Changing a minibinder against acylphosphatase

The target is acylphosphatase from Marinobacter nauticus: MTINRWHLLVSGKVQGVYYRASTEQKARELGLTGWVRNLPDGRVEIVAEGEPLQLKALHEWCHEGPERAVVDEVAAQELPATQEFTDFRTTH

The starting binder, and first working design, is: SEIERLYYEIKEVLNELKEEIEEAKDEIMDEEEYIEYEAFYEEFVDELEFIVEYYAEGGDAEIALNALKRILKGLKEFREEFLEKRRKRQ

The two are predicted to dock like this:
Amino acid sequence: MTINRWHLLVSGKVQGVYYRASTEQKARELGLTGWVRNLPDGRVEIVAEGEPLQLKALHEWCHEGPERAVVDEVAAQELPATQEFTDFRTTH
Amino acid sequence: SEIERLYYEIKEVLNELKEEIEEAKDEIMDEEEYIEYEAFYEEFVDELEFIVEYYAEGGDAEIALNALKRILKGLKEFREEFLEKRRKRQ
Repeated sequence: MTINRWHLLVSGKVQGVYYRASTEQKARELGLTGWVRNLPDGRVEIVAEGEPLQLKALHEWCHEGPERAVVDEVAAQELPATQEFTDFRTTH
Repeated sequence: SEIERLYYEIKEVLNELKEEIEEAKDEIMDEEEYIEYEAFYEEFVDELEFIVEYYAEGGDAEIALNALKRILKGLKEFREEFLEKRRKRQ
């Protein structure tokens, strides 16, 4: 079992469009842990841990998002996994 | 201030949207559709509360102002889409 950690910053029309809740649902379906939050500058920030294929699937989904989202960019950075998360949740 | 004006304008549109969603609940949408619209309403409420707290805790005034403008614009667009859909079903 390989656990990786990804930090994602999503830009575009991504707040007020159910993006956080949709991310939470998608991450749970993929078996990922971590969190998602809105940033004051209008971006959505995601930290996710899990298997590489599931993280890639989340990353690909982030470019689409929920129906009302208009995603301009998804900036991704791989980080050392900490395995500190037990669920995936929306946070502040 | 402009921040206060935007806050109250957003609150007014939120109240209007809530009433409009409740009015449509039993006549033009099913339970699943109602839950979806209610979830979008709650998303806007949460977004407003987050920015208000950010500003109250000493956040950058210009960032807060821009966020409120973004919230208001998104909220008005969402409400107009809802009302258009409601009109087409009447």

Every structure and outcome here reflects a computer prediction, not a laboratory measurement.

On binder helix 2, D46 forms a salt bridge with target R20, and Y54 rests against target P40. Is D46S+Y54Q predicted to favour binding? No, it is strongly unfavourable, and no reliable pose emerges. Losing the charge pair, the aromatic contact or both could be responsible.

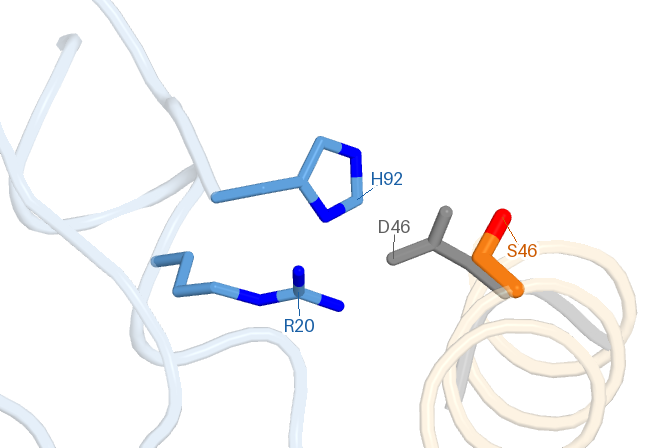
D46S near target R20 and H92, overlaid on the earlier pose, with the old side chain gray, the new one orange and target residues blue. The close-ups each come from a single predicted structure, whose polar contacts are dashed; the text counts only contacts that most of the models share.

Binder F50, also on helix 2, lies against target N38 and P40. Would the F50R mutant lose grip? Yes, its predicted grip loosens greatly. The model cannot place it with confidence, perhaps because a flexible, charged chain substitutes poorly for a flat, nonpolar ring.

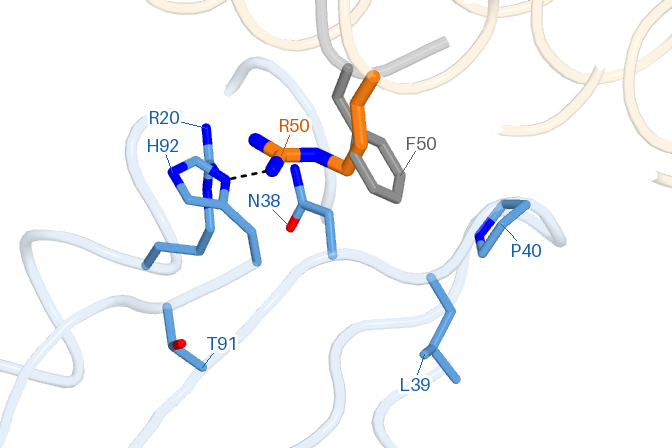
F50R with target R20, N38, L39, P40, T91 and H92.

On helix 2, A39 contacts target Y18, while E42 has no lasting partner on the target. Does A39G+E42L make the binder less sticky? No, it is predicted to be stickier and becomes the working design. G39 only grazes Y18 and L42 stays clear of the target, but the binder's backbone at E36 and F40 now hydrogen-bonds to Y18. Removing a methyl group may let that tyrosine settle closer, though neither change is tested alone.

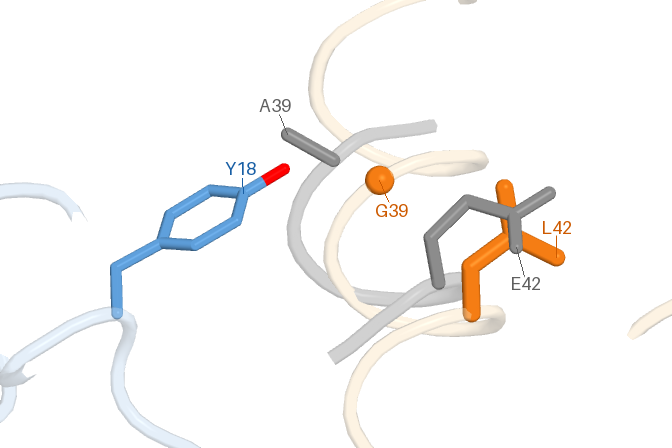
A39G+E42L with target Y18.

Binder F40 sits against target V17, Y18 and R68, and nearby F44 brushes target G16. Is F40Y+F44N harmful or helpful to the complex? It is predicted to be very harmful. N44 hydrogen-bonds to the G16 backbone, but Y40 loses its predecessor's contacts, and both backbone bonds to Y18 disappear. One new polar contact seems poor compensation.

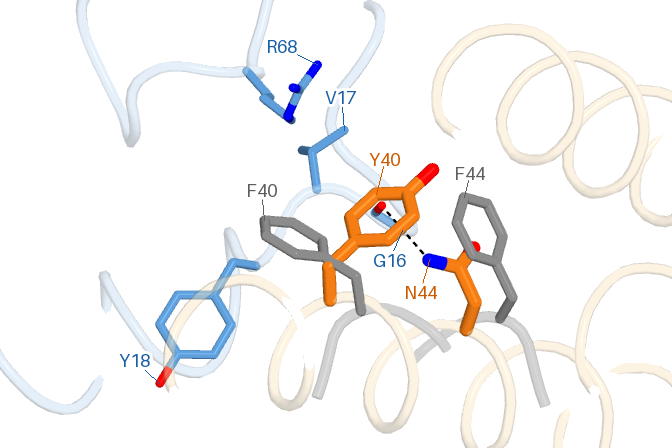
F40Y+F44N with target G16, V17, Y18 and R68.

On helix 2, E47 leans on target Q15, and Y54 on target P40. Should E47T+Y54L bind worse than the working design? Yes, much worse in the prediction, with no dependable pose. The shorter side chains may not reach their partners, and beta-branched threonine suits helices poorly.

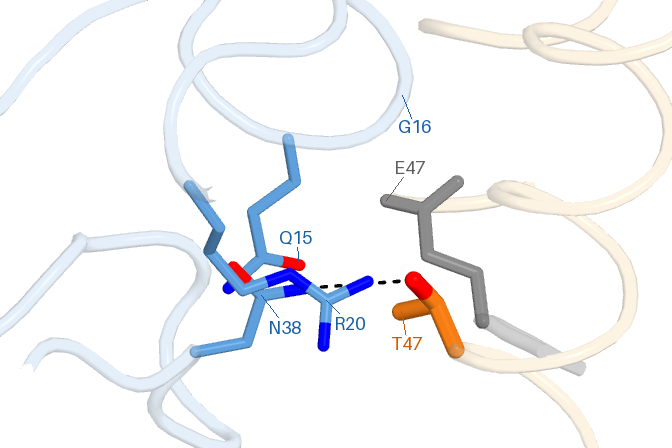
E47T with target Q15, G16, R20 and N38.

F78, on binder helix 3, lies against target R68. Is F78G favourable or unfavourable for predicted binding? Highly unfavourable. Glycine makes no lasting target contact, and binder F40 also loses V17 and R68. The ring probably both covers the arginine and supports its neighbour, while glycine may weaken the helix.

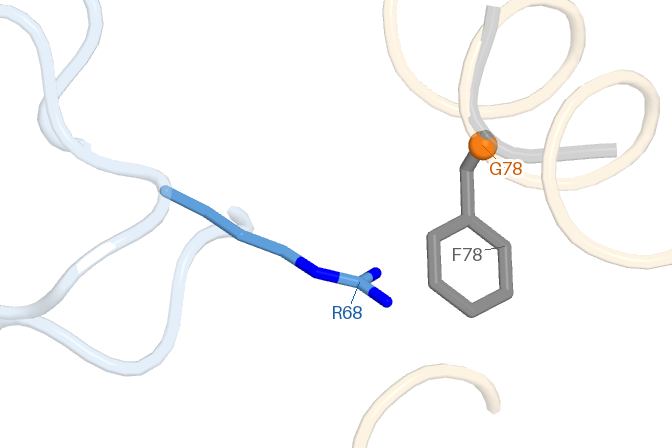
F78G with target R68.

On helix 3, R70 hydrogen-bonds to the backbone of target P40 and touches target G42, while E81 pairs with target R68. Would R70E+E81R loosen the binder's grip? Yes, the predicted loss is large, and the pose becomes uncertain. Glutamate cannot donate that hydrogen bond and R81 would face a like charge, so either reversal could be costly.

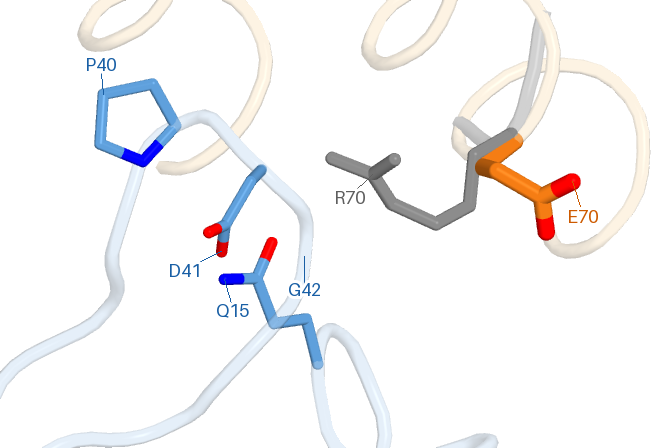
R70E overlaid on the earlier pose, with target Q15, P40, D41 and G42.

Binder G39 grazes target Y18, and F50 now covers target N38, L39 and P40. Is the G39M+F50W mutant less sticky? Yes, it is modelled as far less sticky. M39 touches Y18 and W50 additionally reaches target H92, yet both backbone bonds to Y18 vanish. The extra bulk may shift the helix.

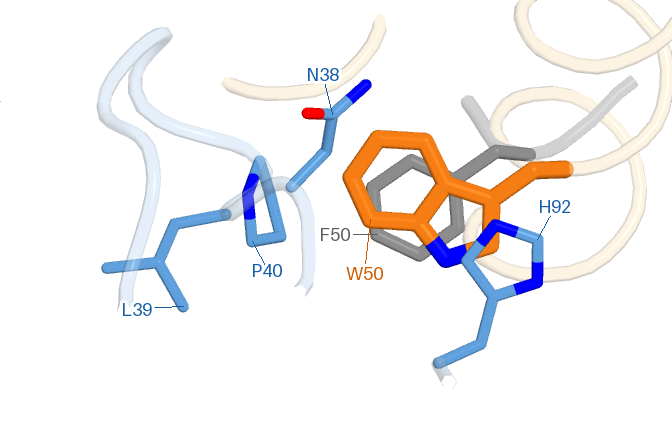
F50W with target N38, L39, P40 and H92.

Binder E36 bonds to target Y18 through its backbone, and F50 covers target N38 through P40. Does E36D+F50N help or harm the complex? The prediction is that it harms it. N50 trades that packing for a hydrogen bond to target H92, and both backbone bonds to Y18 are lost. A small polar group probably covers this patch poorly, though E36D may contribute.

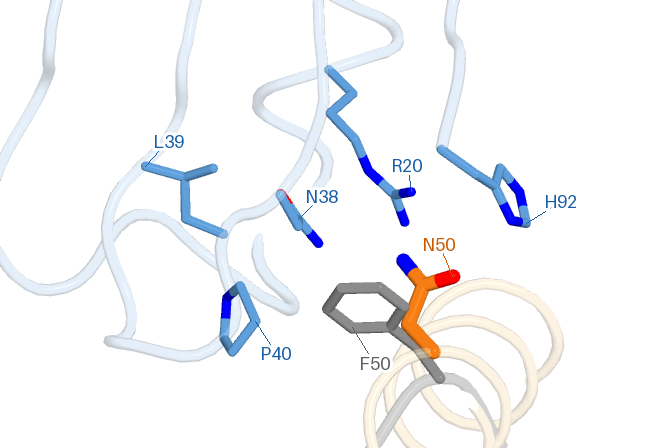
F50N with target R20, N38, L39, P40 and H92.

Should F50W alone, replacing the ring against target N38, L39 and P40, bind worse than the working design? Yes, it is expected to bind far worse. W50 again reaches H92, but the backbone bonds to Y18 go, as does binder I51's contact with P40. Tryptophan thus does damage without G39M, probably by being too large.

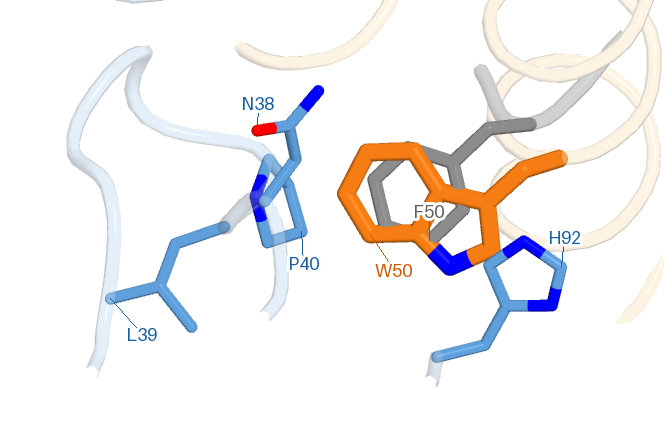
F50W with target N38, L39, P40 and H92.

On helix 3, I63 contacts target P40 and F78 contacts target R68. Does I63D+F78L favour binding? No, it is computed to be unfavourable. Both new residues only skim their partners. Aspartate likely suits the nonpolar proline poorly, and leucine lacks a flat face for the arginine.

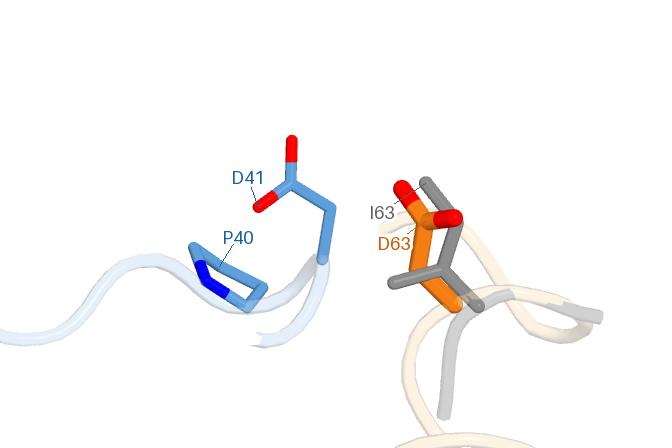
I63D with target P40 and D41.

Binder F40 nestles against target V17, Y18 and R68, while G74, on helix 3, makes no lasting target contact. Would F40Y+G74N lose grip? No, its predicted grip tightens, and it becomes the working design. Y40 keeps the old contacts, and N74 lightly touches target K13 and Q15. Replacing glycine might steady the helix, but the contacts give no clear explanation. Since tyrosine is tolerated here, suspicion for the F40Y+F44N result shifts toward F44N.

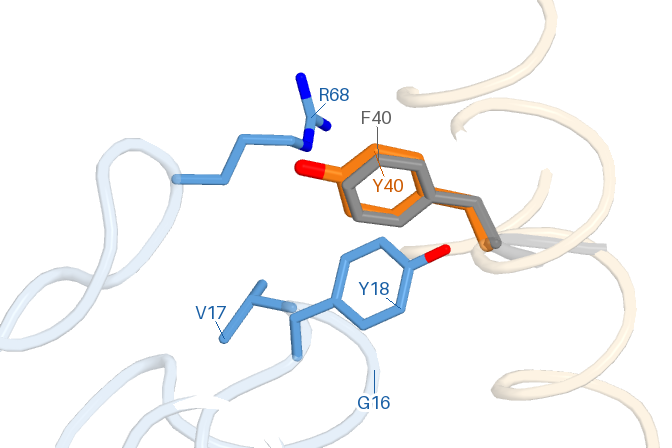
F40Y with target G16, V17, Y18 and R68.

Binder G39 skims target Y18, while E47 touches target Q15 and hydrogen-bonds to the target's G16 backbone. Does G39A+E47D make the binder less sticky? Yes, according to the prediction. D47 turns to target R20 and N38, forming a salt bridge and a hydrogen bond, while both backbone bonds to Y18 disappear. The restored methyl group or the redirected acid may displace the helix.

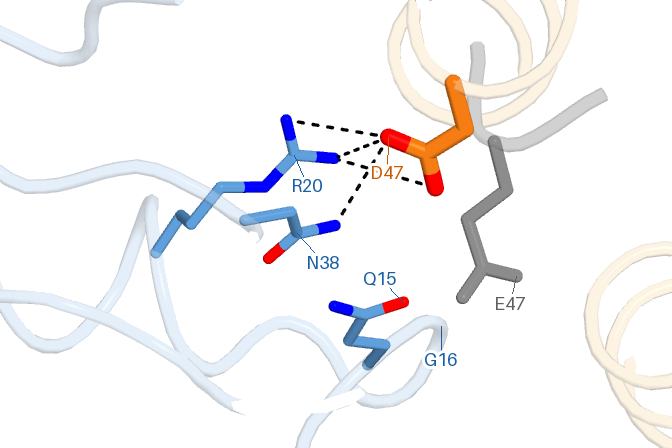
E47D with target Q15, G16, R20 and N38.

Binder E47 meets target Q15 and G16, one turn from F50 on target N38 through P40. Is E47Y+F50W helpful or harmful? It is predicted to be severely harmful, with no trustworthy pose. Crowding is plausible, but F50W was already damaging alone, so this says little about tyrosine.

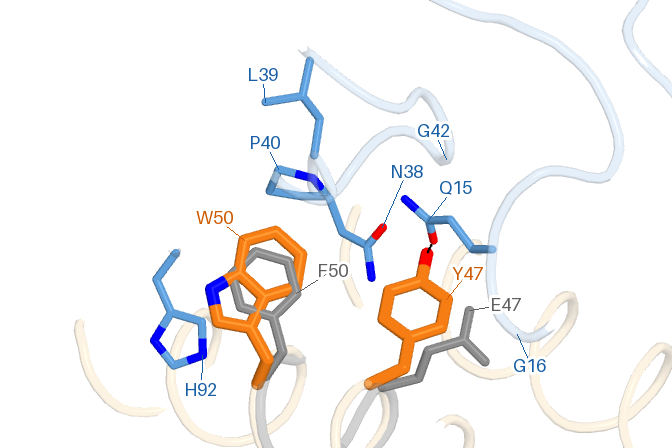
E47Y+F50W with target Q15, G16, N38, L39, P40, G42 and H92.

E47L replaces only that glutamate, which touches target Q15 and bonds to G16. Should this mutant bind worse than the working design? No, it is predicted to bind far better and is carried forward. L47 keeps the Q15 contact without the hydrogen bond, and binder E43 gains a bond to the Y18 backbone. Leucine probably fills the space without the cost of burying a charge.

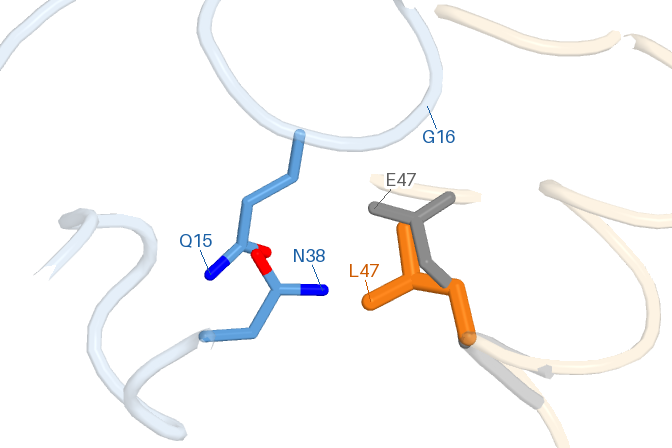
E47L with target Q15, G16 and N38.

Binder Y40 contacts target V17, Y18 and R68, and E77, on helix 3, pairs with target K13. Is Y40L+E77D favourable or unfavourable for binding? Neither; it looks neutral in the prediction, so the working design stays. L40 keeps those contacts, while D77 loses K13. Binder E36 gains a salt bridge with R68, possibly offsetting that loss and the departure of binder F78 from R68 and of E43 from the Y18 backbone.

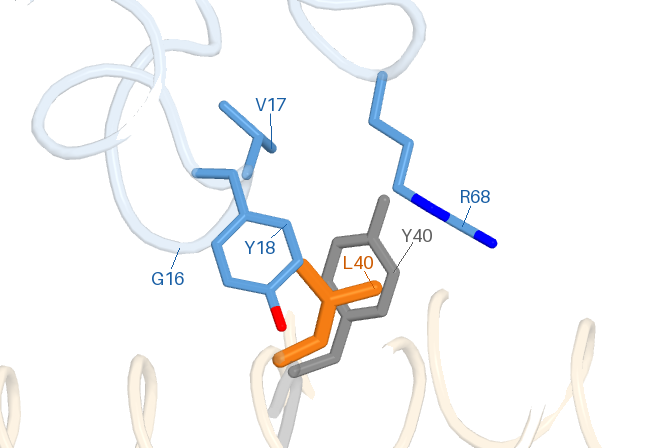
Y40L with target G16, V17, Y18 and R68.

The best design carries A39G+F40Y+E42L+E47L+G74N and is predicted to bind far better than the start, with a confidently modelled interface: SEIERLYYEIKEVLNELKEEIEEAKDEIMDEEEYIEYEGYYLEFVDLLEFIVEYYAEGGDAEIALNALKRILKNLKEFREEFLEKRRKRQ

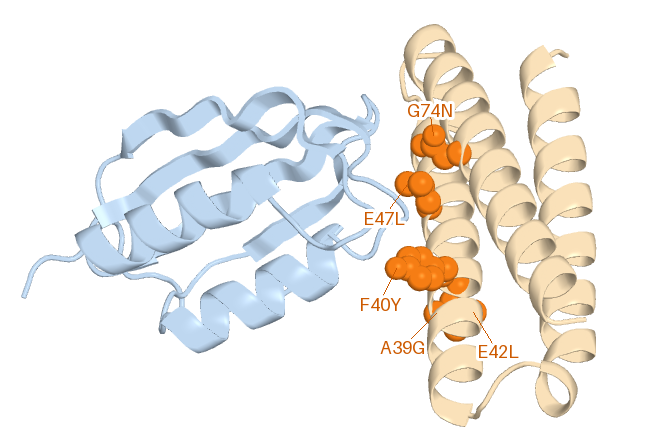
The final complex, with the target pale blue, the binder pale orange and changed side chains as orange spheres.

The predictions favour a close fit along binder helix 2: glycine at 39, with room for backbone bonds to target Y18; an aromatic residue or perhaps leucine at 40; leucine at 47 against target Q15; and phenylalanine at 50 over target N38 through P40. Binder I51, Y54 and I63 surround that proline, R70 bonds to its backbone, and F78 covers target R68.

The favoured design also keeps acids opposite the target's basic residues: E43 and D46 at R20, E81 at R68 and, perhaps less critically, E77 at K13. The predictions argue most directly against arginine or tryptophan at 50 and glycine at 78. Paired changes also caution against charge reversals at 70 and 81, short polar residues at 44, 47 and 63, and added contacts that come at the expense of the bonds to Y18.